Binder variants against a type II toxin-antitoxin system HicB family antitoxin

Target, a HicB family antitoxin from Chloroflexota: MTMESVMLTARVSWDSDHFVAKVDQLPLECDGESLEEAQDQLIQMMRSWIEENDGTDTLEELLADAGFPDVAEDTELQLEFVDEPGVAE

Starting binder: SPPFTVEKVSPAVYRVTYNFRVGGRWIYITKYIRADDKYSDKAVLEYLYYESKRKYEEKEKNQ

The two are predicted to dock like this:
């Protein structure tokens, strides 16, 4: 069975003097001077990461290692930004 | 079919979604923006809509 979509979670937090954005399930992290800048840079980093890995089955292998098996060429990727843990309630 | 949407999901929180394609794969972004409740809903929605549209159009030109 192939996976229809992969749900990735991104978070942005304040770290002393700048914002840090990261994807929970992948080794993608960046910083920014504002919340929006950090978000936008993380999105661009994810875009570049996908481009670098999409042509060789490497992307599917990396996603399987991250807990998302059975990724196909037409499997969609979703990245959802959330607040820090505990803020949702 | 617009590649982005903006909607209010609670009194001070707005959901922004958009998508783009990388190679043969669709990527969907969802983020949540909190706005100060002193701004009207219309002002916030207009700002977020036009900012999202500008960013999407910029990314389309750059690939």
């Amino acid at each position: 069975m192939t996976m229809e979509s992969v749900m990735l979670t991104a978070r942005v937090s304040w770290d002393s003097d700048h914002f840090v954005a990261k994807v929970d399930q992948l080794p993608l992290e960046c910083d920014g001077e504002s919340l929006e800048e950090a978000q936008d840079q993380l999105i661009q980093m994810m875009r570049s990461w996908i481009e670098e890995n999409d042509g060789t089955d490497t992307l599917e292998e990396l996603l399987a290692d991250a807990g998302f098996p059975d990724v196909a060429e037409d499997t969609e990727l979703q990245l959802e930004f959330v607040d820090e843990p505990g803020v949702a309630e | 079919s617009p590649p982005f949407t903006v909607e209010k999901v609670s009194p001070a929180v707005y959901r922004v979604t958009y998508n783009f394609r990388v190679g043969g794969r669709w990527i969907y972004i969802t983020k949540y923006i909190r706005a100060d409740d002193k701004y009207s809903d219309k002002a916030v929605l207009e700002y977020l809509y036009y900012e999202s549209k500008r960013k999407y159009e910029e990314k389309e030109k750059n690939q």

All structures and binding changes here are computational predictions, not laboratory observations.

1. Arg25→Tyr edits the binder's third strand. The arginine forms a salt bridge with target Asp54, lies against Leu59, Glu73 and Leu77, and hydrogen-bonds to the backbone of Ala72, Glu73 and Thr75. Following the edit, the complex shows about the same predicted binding, and the starting binder remains the working design. Tyrosine rests on target Leu59, Val71 and Leu77, so hydrophobic packing may make up for the lost polar bonds.

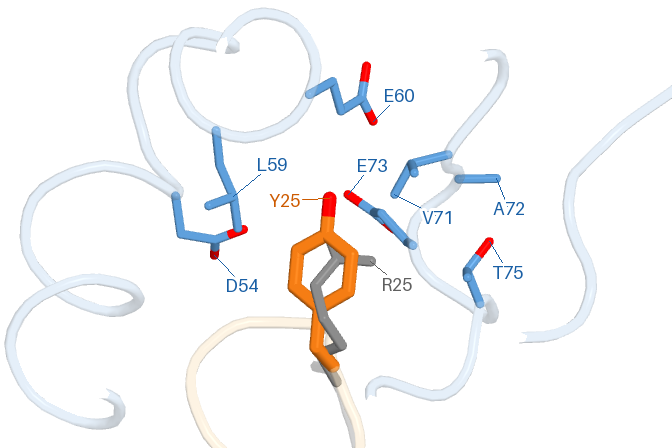
Arg25→Tyr near target Asp54, Leu59, Val71 and Glu73, with the old side chain gray, the new one orange and target residues blue. In every panel, a dashed line is a polar contact in that particular model; only those that persist from model to model count as bonds in the text.

2. Arg25→Ala shortens the same arginine, with its salt bridge, packing and hydrogen bonds, to a methyl group. Under this edit, predicted affinity moves downward, and Arg25 stays. Alanine has no lasting target contact; unlike tyrosine, it seems too small to offer anything in exchange.

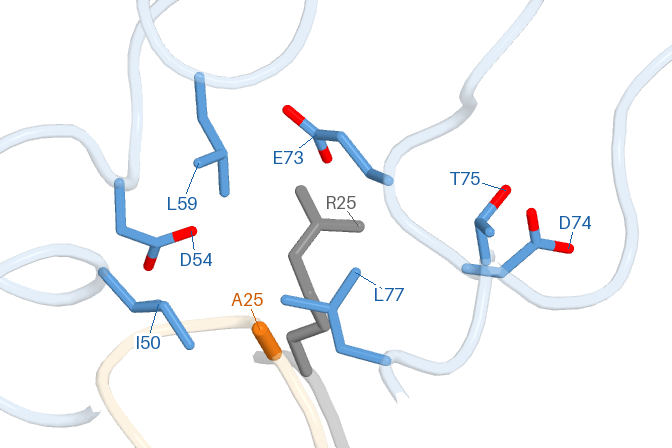
Arg25→Ala with target Asp54, Leu59, Glu73 and Leu77.

3. Glu51→Val changes a residue in the binder's helix that has no persistent target contact. The sequence containing it is predicted to bind about as tightly, and is set aside. Valine only grazes target Glu36, probably too lightly to matter.

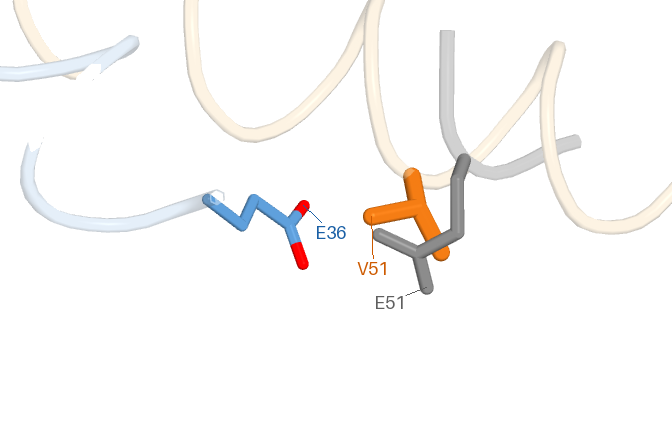
Glu51→Val with target Glu36.

4. Tyr28→Val falls in the third strand, where tyrosine lies against target Glu76 and Gln78 and pairs its backbone with Leu77 and Leu79. As a result of the edit, computed affinity increases, and this mutant becomes the working design. Valine keeps the pairing and the Glu76 contact. Farther along, binder Ile33 reaches target Ala88, and binder Arg34 pairs with the backbone of target Gly86 and Ala88, although some packing on target Ile43 and Leu79 is lost. Valine's preference for strands may support this longer pairing.

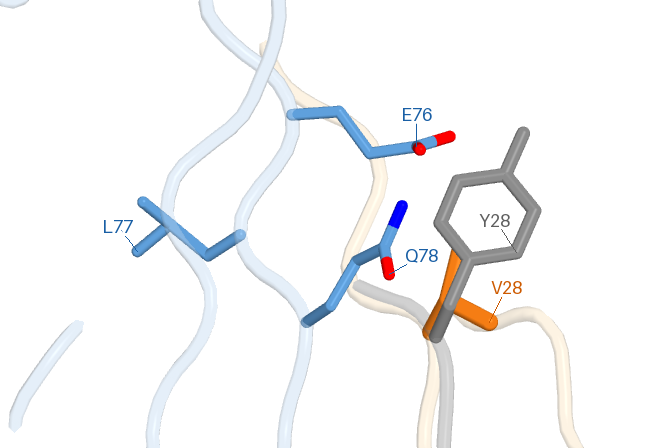
Tyr28→Val with target Glu76, Leu77 and Gln78.

5. Lys31→Arg replaces a third-strand lysine resting on target Phe81. The modelled complex bearing this edit is likely no tighter or looser than with the working design, so Lys31 stays. Arginine keeps the Phe81 contact and hydrogen-bonds to target Gln39, but contacts lost near the binder's C-terminus may offset that gain.

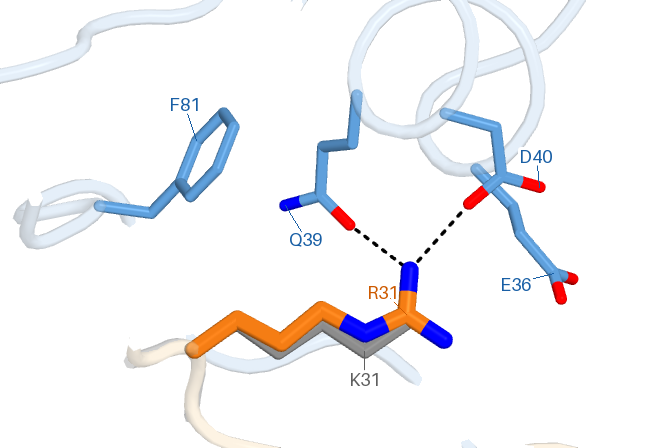
Lys31→Arg with target Gln39, Asp40 and Phe81.

6. Tyr32→Gln replaces a third-strand tyrosine that hydrogen-bonds to target Glu80 and lies against both it and Pro85. Following the edit, predicted binding is essentially unchanged, and Tyr32 is retained. Glutamine only brushes target Asp83, and neighbouring contacts with the target's C-terminal loop thin out. The contacts do not explain why this costs so little.

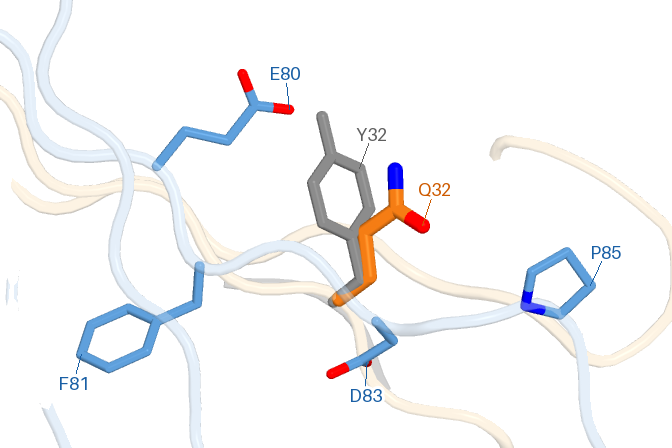
Tyr32→Gln with target Glu80, Asp83 and Pro85.

7. Ile27→Leu and Ile29→Val come together in the third strand. Ile27 touches target Ile50 and Leu77, while Ile29 touches target Ile43. Under these edits, predicted affinity moves upward, and both enter the working design. Leu27 adds target Met46 to its contacts, Val29 adds target Phe81, and binder Phe20 regains target Ile43. The pair seems to fit the hydrophobic surface between the target's helix and strand more closely, though neither edit can be credited alone.

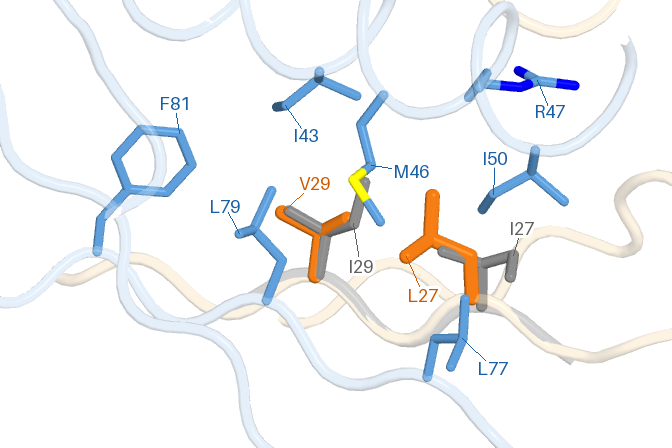
Ile27→Leu and Ile29→Val with target Ile43, Met46, Ile50, Leu77 and Phe81.

8. Ala35→Met lengthens a binder loop residue that just reaches target Ala88. The sequence containing it is expected to bind with much the same tightness, and is not carried forward. Methionine settles against Ala88, but this peripheral contact probably buries little surface.

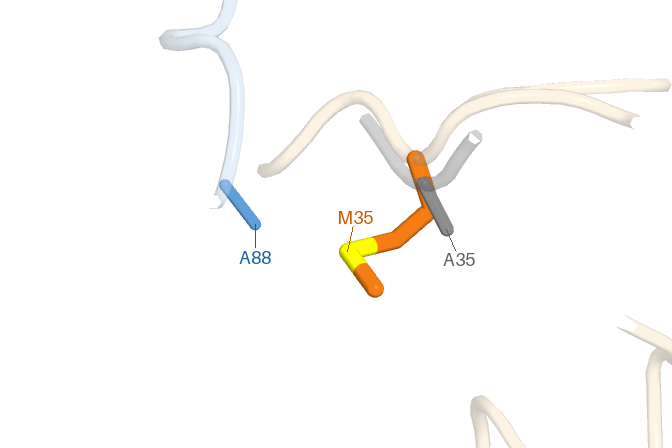
Ala35→Met with target Ala88.

9. Ile33→Gly removes a third-strand side chain lying against target Ala88. As a result, predicted affinity decreases, and Ile33 stays. Glycine merely skims target Pro85, and binder Phe20 loses target Ile43. Both the missing packing and glycine's flexibility, which tends to destabilize strands, may contribute.

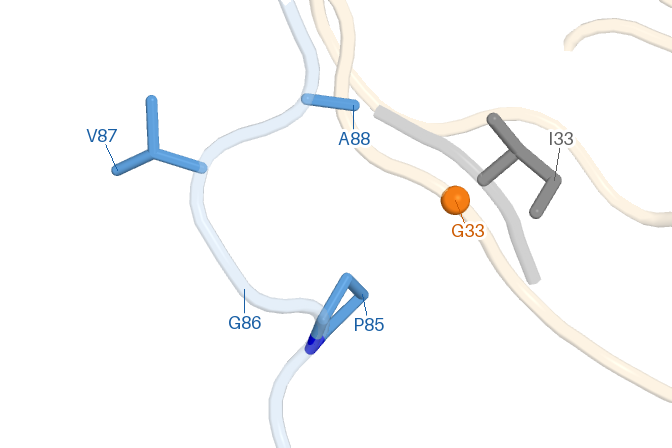
Ile33→Gly with target Pro85, Gly86, Val87 and Ala88.

10. Ala12→Gly alters a binder loop residue with no stable target contact. The modelled complex with this mutant is likely about as tight as with the working design, which is kept. Glycine makes no lasting contact either, and a new salt bridge from binder Arg34 to target Asp83 brings no evident benefit.

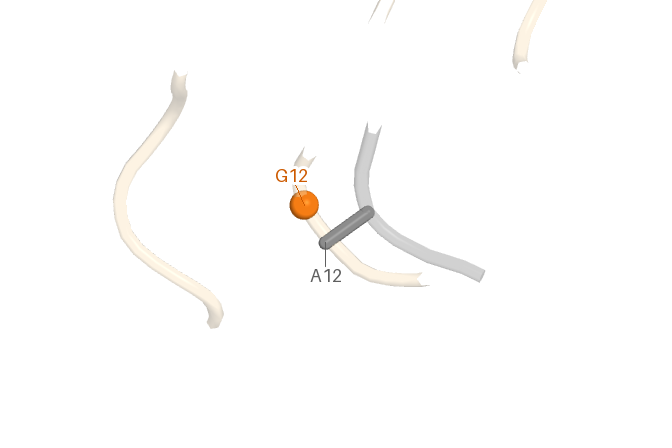
Ala12→Gly, with no target residue near enough to draw.

11. Val29→Tyr puts a ring where the third-strand valine touches target Ile43 and Phe81. Following the edit, the complex shows severely impaired predicted binding, and Val29 stays. Tyrosine contacts target Ile43 and Leu79, while binder Phe20 loses Ile43 and binder Lys55 and Lys59 stop packing against target Asp40. A site that accommodates isoleucine or valine is probably too cramped for tyrosine.

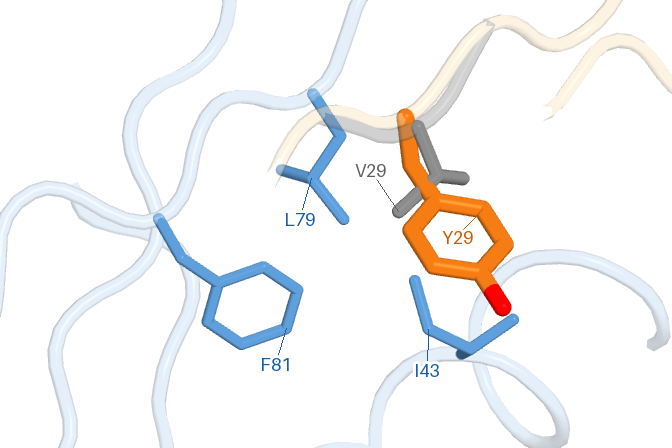
Val29→Tyr with target Ile43, Leu79 and Phe81.

12. Thr30→Phe and Gln63→Asp are made together. Thr30, in the third strand, pairs with the backbone of target Leu79 and Phe81 and touches Glu80; Gln63, at the binder's end, grazes target Arg47 and Glu51. Under these edits, computed affinity moves sharply downward, and neither is kept. The binder shifts on the target: Phe30 lies against target Ile43 and Leu79 without the backbone pairing, and Asp63 has no lasting contact. Disrupted strand pairing is a plausible cause, but the two edits' effects cannot be separated.

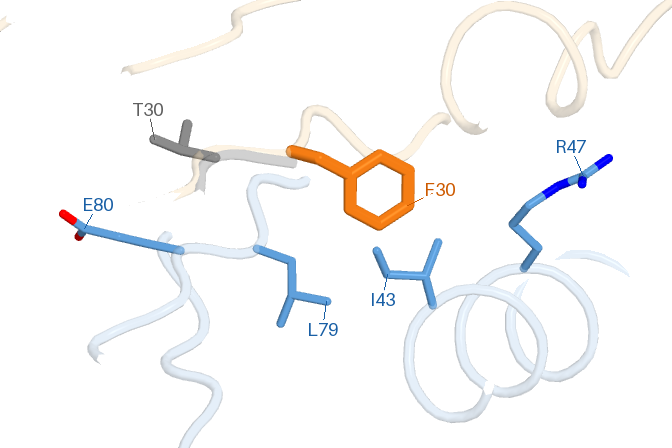
Thr30→Phe with target Ile43, Arg47, Leu79 and Glu80.

13. Phe20→Asn edits the binder's second strand, where the ring covers target Ile43 and Arg47. The sequence containing it is predicted to bind far more loosely, so Phe20 stays. Asparagine hydrogen-bonds to Arg47 but no longer reaches Ile43, and the binder's helix loses packing against target Glu36 and Asp40. A small polar group apparently cannot replace the ring's hydrophobic cover.

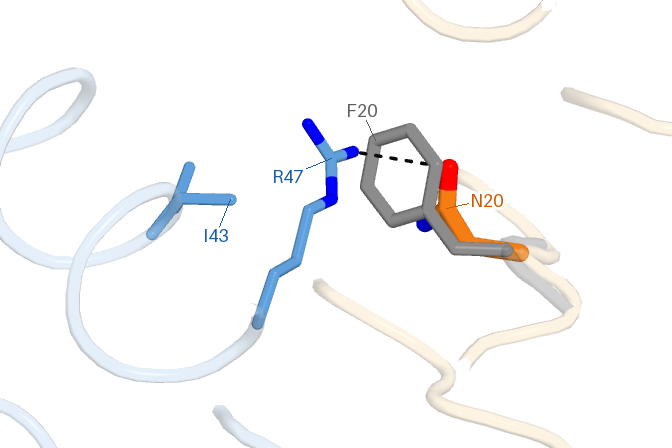
Phe20→Asn with target Ile43 and Arg47.

14. Leu27→His replaces the third-strand leucine nestled among target Met46, Ile50 and Leu77. As a result, modelled affinity decreases, and the mutant is dropped. Histidine still touches Met46 and Ile50 and hydrogen-bonds to the Leu77 backbone. Burying a polar ring here probably costs more than that bond returns.

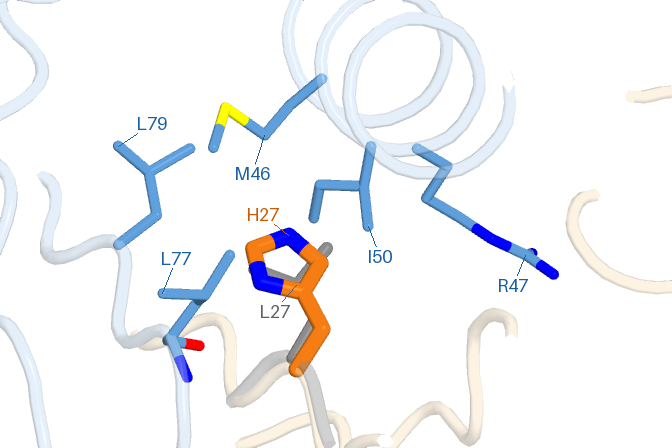
Leu27→His with target Met46, Ile50 and Leu77.

15. Lys59→Tyr sits in the binder's helix. The lysine lies against target Asp40 and Ile43, forms a salt bridge with Asp40, and hydrogen-bonds through its backbone to target Arg47. The modelled complex bearing the edit is likely tighter than with the working design, and this mutant takes its place. Tyrosine keeps the packing partners and the backbone bond, trading the salt bridge for a hydrogen bond to Asp40. Its rigid ring may cover Ile43 better while still offering the acid a polar partner.

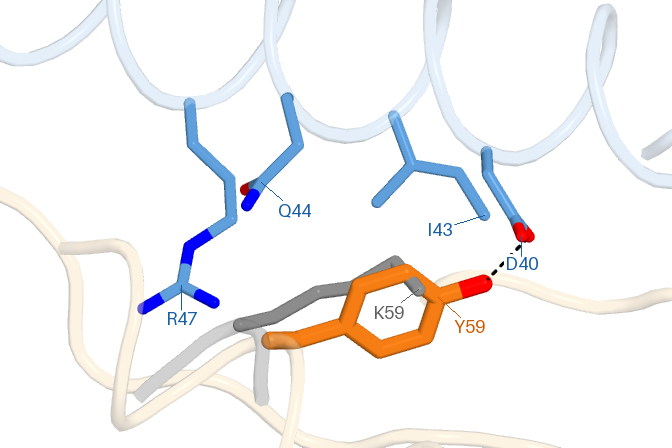
Lys59→Tyr with target Asp40, Ile43 and Arg47.

16. Leu27→Lys and Arg34→Ile both fall in the third strand. Leu27 contacts target Met46, Ile50 and Leu77, and Arg34 pairs with the backbone of target Gly86 and Ala88. Following the edits, the complex shows greatly impaired predicted binding, and both are discarded. Lys27 only brushes target Glu76 and Leu77, while Ile34 loses the pairing and just reaches target Glu84 and Pro85. A charge probably suits the hydrophobic site poorly, in line with the histidine mutant, but the edit at 34 may share the blame.

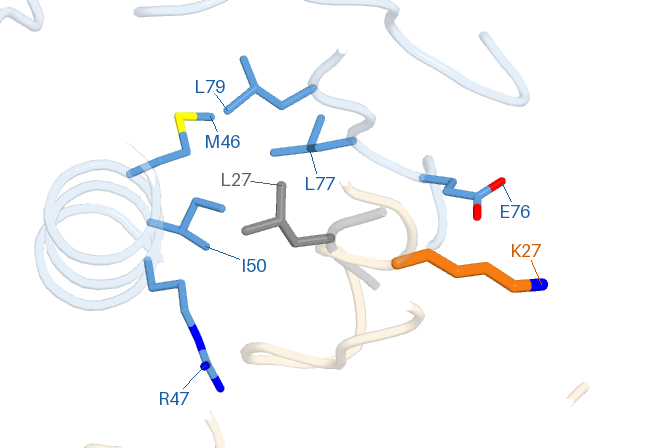
Leu27→Lys with target Met46, Ile50, Glu76 and Leu77.

The best design carries Ile27→Leu, Tyr28→Val, Ile29→Val and Lys59→Tyr, and is predicted to bind far more tightly than the starting binder, with a confidently modelled interface.

Final binder: SPPFTVEKVSPAVYRVTYNFRVGGRWLVVTKYIRADDKYSDKAVLEYLYYESKRKYEEYEKNQ

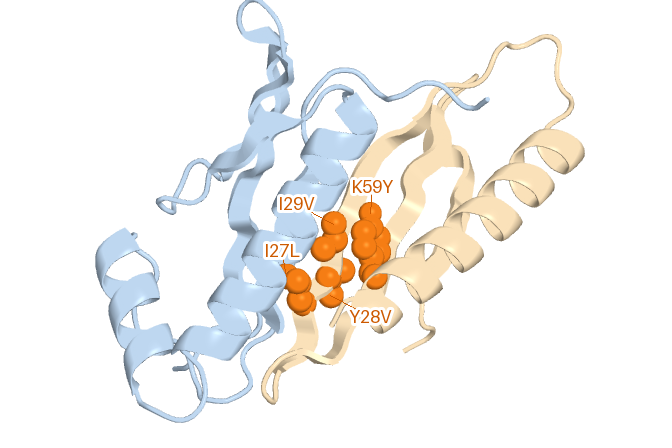
The final complex, with the target pale blue, the binder pale orange and side chains that differ from the start as orange spheres.

Against this target, the predictions favor a binder strand whose backbone pairs with target Leu77, Leu79 and Phe81 and continues to Gly86 and Ala88. Along that strand they favor valine over tyrosine at 28, isoleucine over glycine at 33, and the aliphatic pair Leu27 and Val29. With binder Phe20, this pair covers target Ile43, Met46, Ile50, Leu77 and Phe81. Binder position 25 appears to need a large side chain, with arginine and tyrosine serving about equally, and at 59 tyrosine is preferred to lysine against target Asp40 and Ile43.

The predictions disfavor a small polar residue at binder position 20, alanine at 25, polar side chains at 27, a bulky ring at 29, and changes that break the backbone pairing around 30. The edits tried at 12, 31, 32, 35 and 51 make little difference to predicted binding, even when they add a contact.